Researcher: A phenylalanine lies in the middle of this site, with two of the binder's helices resting against it. It belongs to our target, an RNA polymerase sigma subunit from Paenibacillus, possibly just one domain of it.

The target sequence is: MLEECLIMMTPEEVIACNYKGIEGSFIHALHEENYFNPSSFKAYVQAITDLTPASEDVALDRTLMEQVFFTYSYILKSIMWHFDMNDRSMIENLPEEQLVEYVDRLEEVVRRFIRGGSAG

The starting design, a 93-residue minibinder, is: MSEELKEIIKELNEVMEKISKYAEGEEYEKLREALDAVIEKAKNGELLTHGDRFKVFDATQKAFAGVEVEDAIEVINLAKELNLTVLKLQPPN

Modeller: That phenylalanine is target F69. The binder's helices 3 and 4 cover the helical surface around it, while the binder loop before helix 3 runs along a target loop from E56 to L60. Every structure and binding effect here is computed, and none is measured.

Researcher: The first step is I73L. Binder I73, on helix 4, rests against target K77, M80 and W81. Is binding worse or better?

Modeller: Much worse, by prediction, and the model cannot place the binder reliably. Leucine is just as hydrophobic but branches farther from the backbone, so this patch probably selects for shape. The starting design remains the current lead.

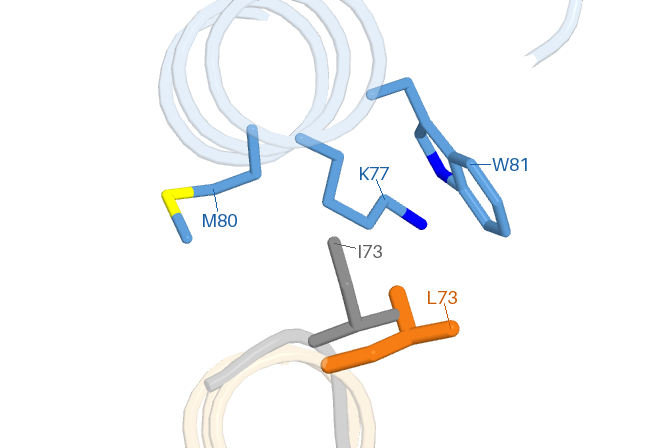
Binder I73L overlaid on the lead's pose near target K77, M80 and W81, with the old side chain gray, the new one orange and target residues blue. Dashes in these pictures mark polar contacts in a single prediction; the discussion ignores those that don't recur across predictions.

Researcher: Binder F54, on helix 3, lies against target R111, I114 and R115. Does F54Q strengthen binding?

Modeller: No, predicted binding gets far weaker, with no dependable arrangement of the complex. A flat ring can cover isoleucine and the carbon stems of arginines, and flexible, polar glutamine probably cannot replace it. The lead keeps F54.

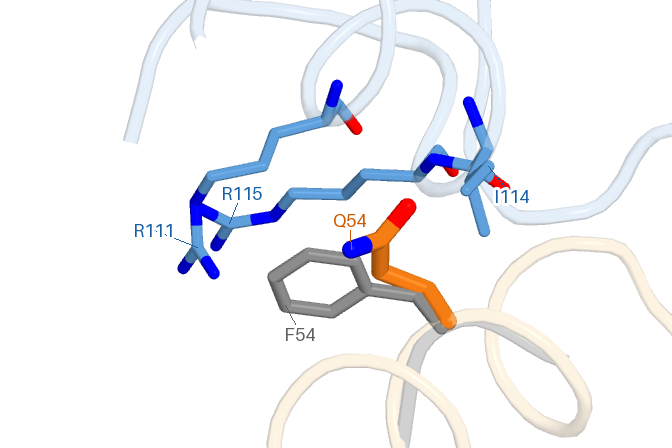
Binder F54Q overlaid on the lead's pose, with target R111, I114 and R115.

Researcher: Binder L87, on helix 4, nestles among target L60, M65, E66 and F69. Is L87K harmful or helpful?

Modeller: Very harmful, according to the model, which finds no convincing way to dock it. Despite the nearby glutamate, this pocket is mostly nonpolar, and burying a charge there is likely costly. L87 stays.

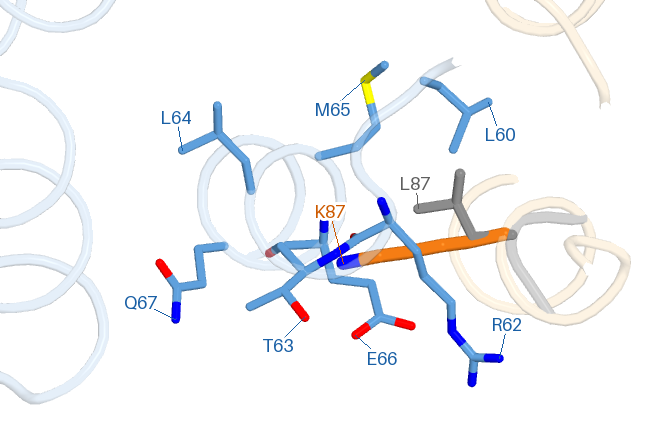
Binder L87K overlaid on the lead's pose, with target residues including L60, M65 and E66.

Researcher: Back at binder F54, beside target R111, I114 and R115, should F54W be avoided?

Modeller: Yes, computed binding drops sharply. Tryptophan reaches the same residues, but binder D58 loses its salt bridge to target R111, binder H50 leaves target I114, and binder F57 leaves target Y72. The larger ring seems to crowd its neighbours, and it is not kept.

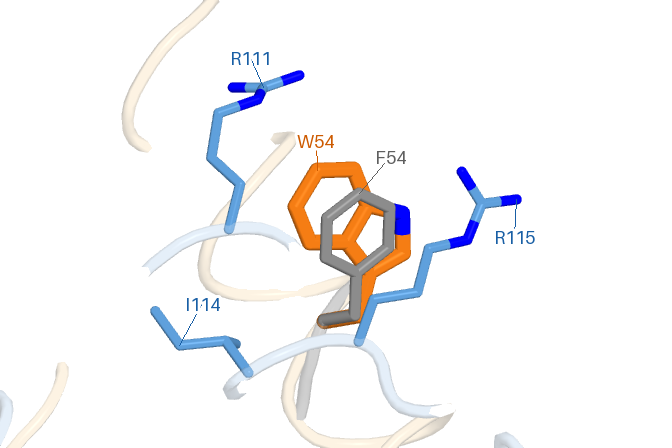
Binder F54W with target R111, I114 and R115.

Researcher: Binder L48, in the loop, touches target L60 and shares a backbone hydrogen bond with it. Is binding worse or better with L48D?

Modeller: Far worse in the prediction, and the binder's position becomes uncertain. Aspartate offers L60 little nonpolar surface and brings negative charge toward target E56, D57 and D61. Either could explain it. The lead is unchanged.

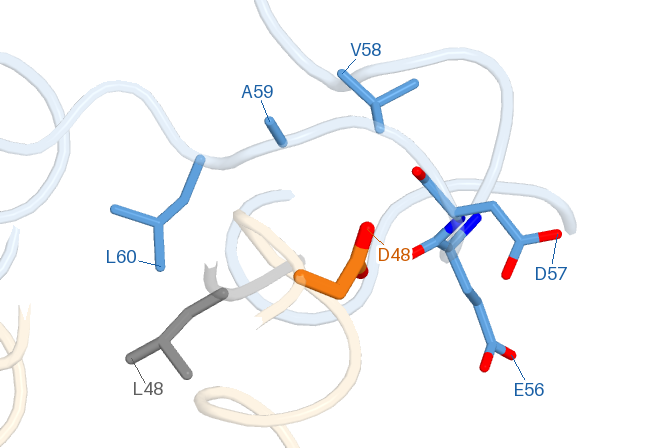
Binder L48D overlaid on the lead's pose, along the target loop from E56 to L60.

Researcher: Binder L48 meets target L60, and binder A72, on helix 4, meets target M80. Does L48N+A72D strengthen binding?

Modeller: No, binding is expected to be far weaker, and no trustworthy complex emerges. Both substitutions put polar groups against hydrophobic partners, so I cannot tell which is responsible. Neither is kept.

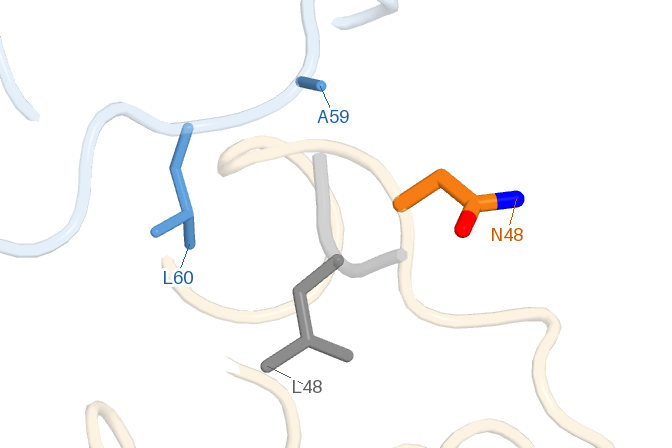
Binder L48N, from this pair, overlaid on the lead's pose near target A59 and L60.

Researcher: Binder G51, early in helix 3, hydrogen bonds with target E56, backbone to backbone. Is G51W harmful or helpful?

Modeller: Severely harmful, it appears from the prediction, with the binder lacking a settled position. Glycine lets the two backbones approach closely, and there is probably no room for an indole ring. G51 stays.

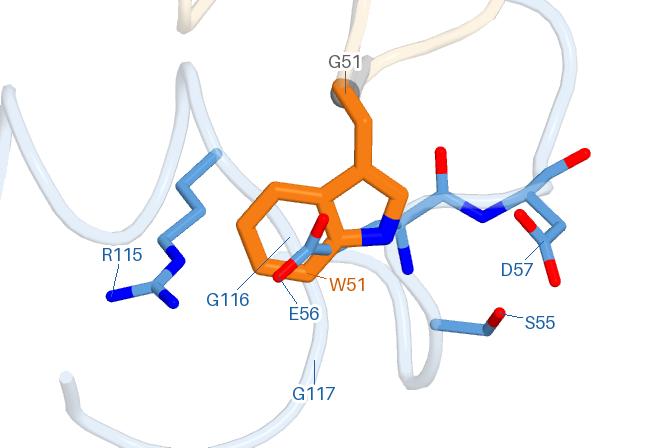
Binder G51W overlaid on the lead's pose, with target residues including E56, R115 and G116.

Researcher: Binder L47, in the loop, only grazes target A59, while binder F54 covers target R111, I114 and R115. Should L47M+F54Y be avoided?

Modeller: Not necessarily; the pair is predicted to be neutral. M47 has no lasting contact with the target. Y54 keeps the ring's contacts and hydrogen bonds to target R111, but binder Q61 loses its hydrogen bonds to target E107 and R111. That may be an even trade, though the substitutions' separate effects are unknown. The lead stays.

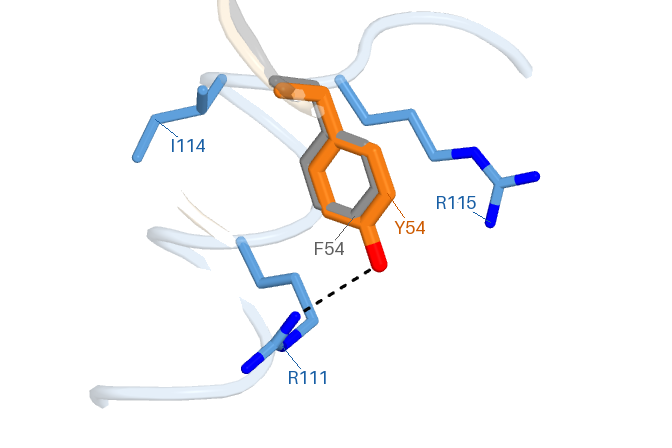
Binder F54Y, from this pair, with target R111, I114 and R115.

Researcher: Take binder F54 again, with those same partners, and binder N83, which touches target F69 from helix 4. Is binding worse or better with F54Y+N83H?

Modeller: Much worse, as modelled, with no reliable placement. Tyrosine was tolerated alongside M47, so histidine or this particular combination could be the cause, but there are no contacts to settle it. The pair is dropped.

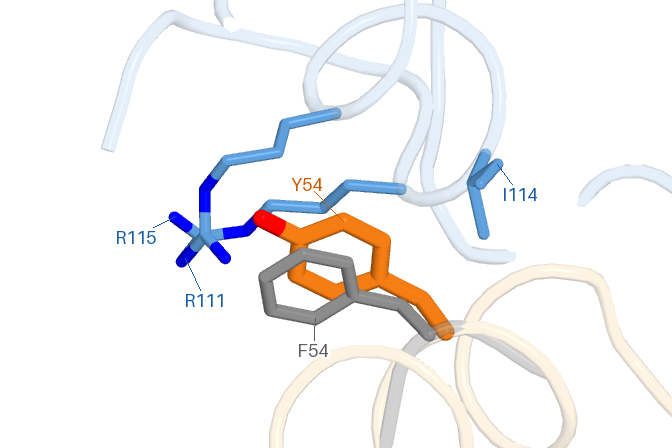
Binder F54Y, from this pair, overlaid on the lead's pose near target R111, I114 and R115.

Researcher: Binder G51 has its backbone bond to target E56, and binder L84, on helix 4, leans on target E66. Does G51D+L84M strengthen binding?

Modeller: No, predicted binding gets far weaker, and the docking is doubtful. I suspect the aspartate, which adds bulk and negative charge beside an acidic loop, but the methionine cannot be cleared. Neither carries forward.

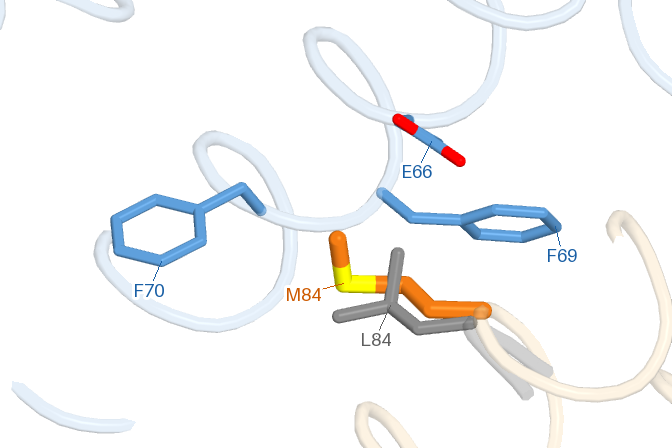
Binder L84M, from this pair, with target E66, F69 and F70.

Researcher: Binder N77, on helix 4, hydrogen bonds to target K77, which happens to share its number. Is N77D harmful or helpful?

Modeller: Helpful, the prediction says. Aspartate lies against the lysine and forms a salt bridge, although binder N93 loses some contact with target D61. Adding a complementary charge without changing size probably explains the gain. The design with D77 becomes the current lead.

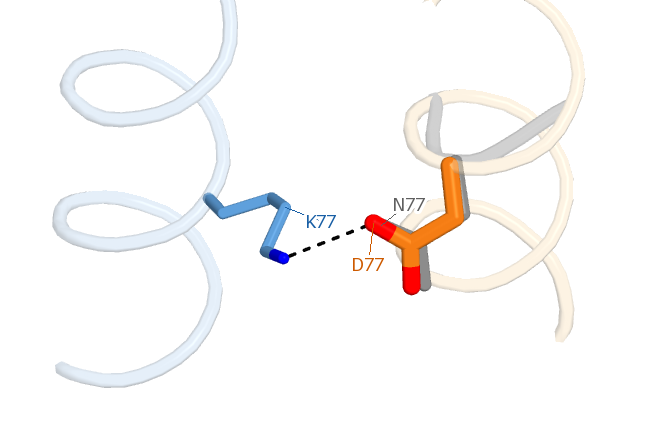
Binder N77D with target K77.

Researcher: Binder D77 now has that salt bridge with target K77. Should D77E be avoided?

Modeller: Not necessarily; computed binding is about the same. Glutamate keeps both the contact and the salt bridge, suggesting that charge matters more than length when the partner is a flexible lysine. The lead retains D77.

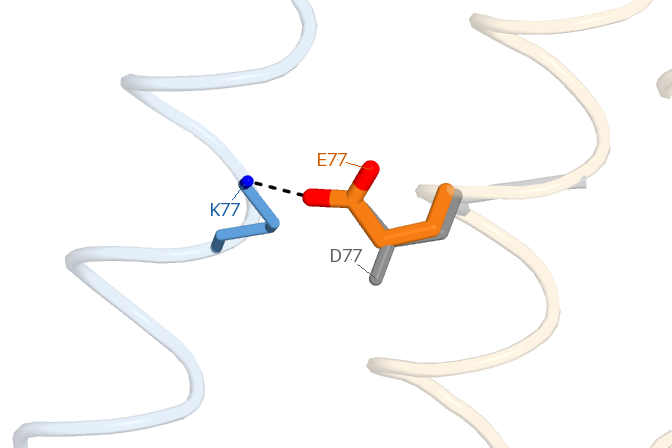
Binder D77E with target K77.

Researcher: Binder H50, at the start of helix 3, touches target P53, E56, V58, L60, M65 and F113 through R115. It hydrogen bonds to the backbone of target E56, V58, F113 and I114. Is binding worse or better with H50N?

Modeller: Better, by prediction. Asparagine bonds to the backbone of target E56 and V58 and touches E56 and R115, while binder K80 gains contact with target F70. Yet binder L48 loses its hold on target L60, and binder T49 its bond to target E56. A small amide may suit a site lined with backbone groups, but the contacts do not really explain the gain. N50 joins D77 in the current lead.

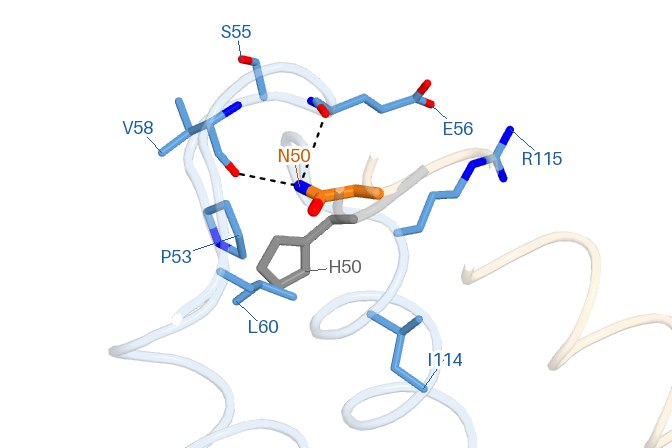
Binder H50N with target residues including E56, V58, I114 and R115.

Researcher: In this lead, binder F54 still rests on target R111, I114 and R115. Does F54Y alone strengthen binding?

Modeller: No, modelled binding gets weaker. Tyrosine again hydrogen bonds to target R111, and binder Q61 again loses its bonds to target E107 and R111. The hydroxyl seems to compete with an existing network. That exchange came out even with L47M in the starting design, so its cost may depend on context. F54 stays.

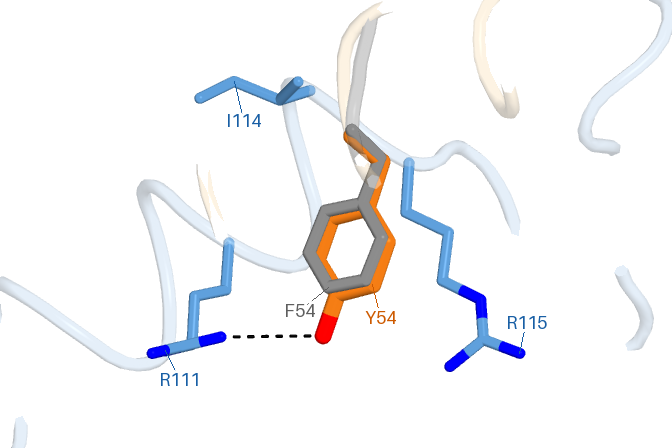
Binder F54Y with target R111, I114 and R115.

Researcher: Binder F57 sits against target F69, Y72, V110, R111 and I114, one helical turn from binder F54 and its patch around target R115. Is F54H+F57Y harmful or helpful?

Modeller: Strongly harmful in the prediction, which yields no credible complex. Both rings become more polar over a largely hydrophobic surface, a plausible cause, though I cannot divide the blame. The lead keeps both phenylalanines.

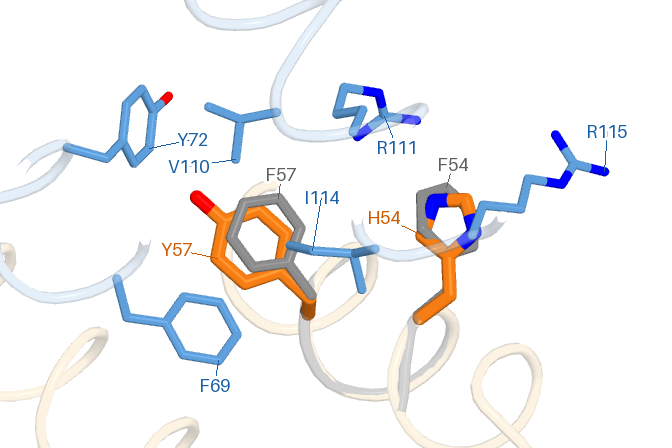
Binder F54H+F57Y overlaid on the lead's pose, with target F69, Y72, V110, R111, I114 and R115.

Researcher: Binder R53, on helix 3, now touches target M65, and binder N83 touches target F69. Should R53M+N83H be avoided?

Modeller: No, it boosts predicted binding. M53 reaches target L60, M65, F69 and I114, and H83 stays against F69. Binder L48 regains its contact and backbone bond with target L60, and binder L47 meets target A59. Some backbone-directed bonds from binder N50 go, as does a contact between binder L84 and target F69.

Methionine plausibly suits this hydrophobic hollow better than charged arginine, but neither substitution appears alone, so the credit is shared. H83 is at least tolerated here, despite the earlier result with F54Y. Both enter the current lead.

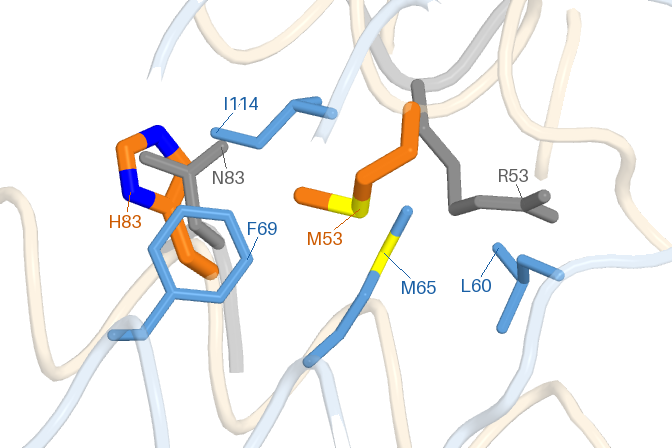
Binder R53M+N83H with target L60, M65, F69 and I114.

Researcher: Binder H83 lies against target F69. Is binding worse or better with H83L?

Modeller: Neither; the prediction is essentially unchanged. Leucine also touches F69, and binder L84 regains contact with that ring, while binder N50 loses contact with target M65. The position apparently needs nothing specific to histidine. H83 remains.

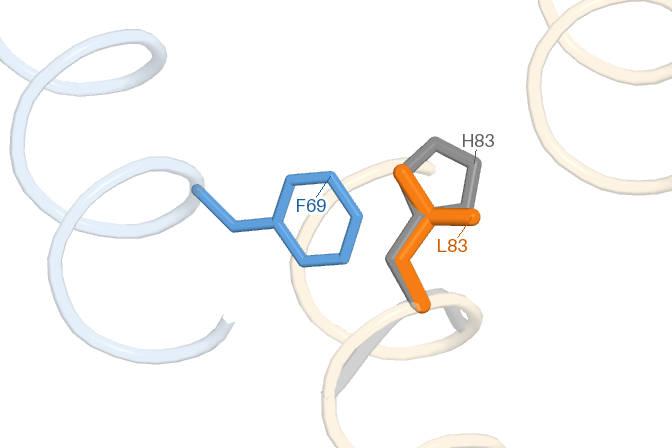
Binder H83L with target F69.

Researcher: Binder L48 once more has its side-chain contact and backbone bond with target L60. Does L48K strengthen binding?

Modeller: No, computed binding stays about the same. Lysine preserves both interactions, though binder N50 slips from target M65. Its long carbon stem can probably stand in for leucine, and its charge is compatible with the acidic loop. Aspartate, tried in the starting design, offers neither advantage. L48 stays.

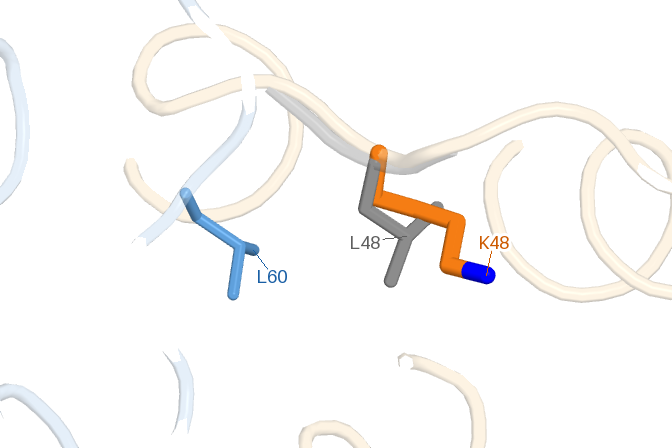
Binder L48K with target L60.

Researcher: Binder F57 currently contacts target F69, Y72, R111 and I114. Is F57R harmful or helpful?

Modeller: Neither, going by the prediction. Arginine still lies against target F69 and I114 and adds a salt bridge to target E107. It gives up target Y72 and R111, and binder D58 and Q61 both lose their bonds to R111. The gains and losses seem to cancel, and F57 is retained.

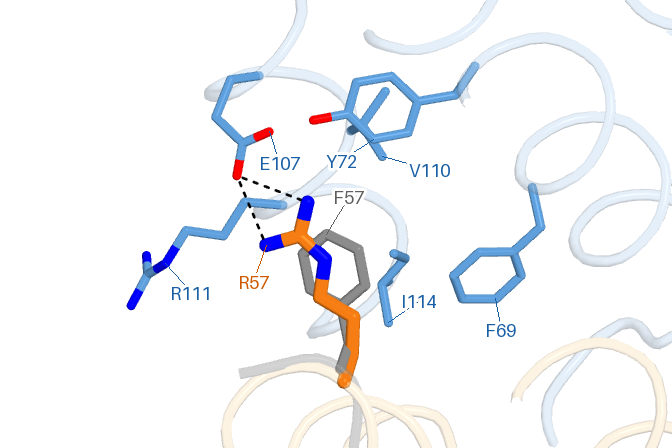
Binder F57R with target F69, Y72, E107, V110, R111 and I114.

Researcher: Which design comes out best overall?

Modeller: The one carrying H50N+R53M+N77D+N83H. It is predicted to bind far better than the starting design, with a confidently modelled interface.

Its sequence is: MSEELKEIIKELNEVMEKISKYAEGEEYEKLREALDAVIEKAKNGELLTNGDMFKVFDATQKAFAGVEVEDAIEVIDLAKELHLTVLKLQPPN

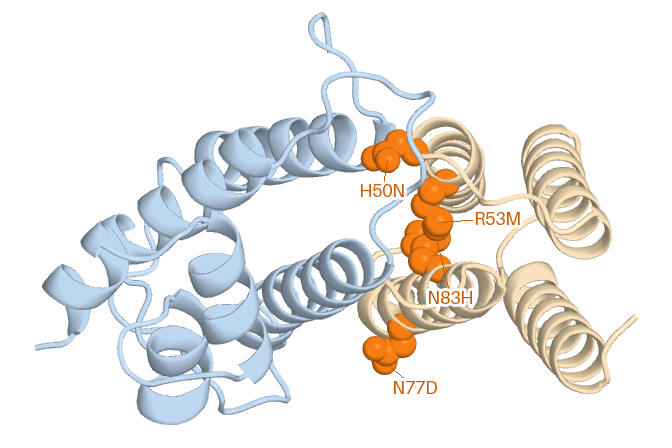
The whole final complex, with the target pale blue, the binder pale orange and side chains that differ from the start shown as orange spheres.

Researcher: What does this target want from a binder?

Modeller: The predictions favor nonpolar cover for target L60, M65, F69 and I114, supplied by binder M53, F57 and L87. They also favor phenylalanine at binder 54, over target R111 through R115, and isoleucine at binder 73, against target M80 and W81. Along the target's acidic loop, they favor close backbone pairing, with asparagine at binder 50, glycine at 51 and a leucine or lysine at 48.

Among the polar contacts, they favor either acidic residue at binder 77, facing target K77, with binder D58 and Q61 engaging target R111 and E107. There is some freedom at binder 83, which accepts histidine or leucine, and at 57, which accepts arginine.

The binder substitutions they advise against are lysine at 87, aspartate at 48, bulk at 51, and glutamine, tryptophan or probably tyrosine at 54. Even a conservative swap can be costly in the model, as leucine at 73 shows.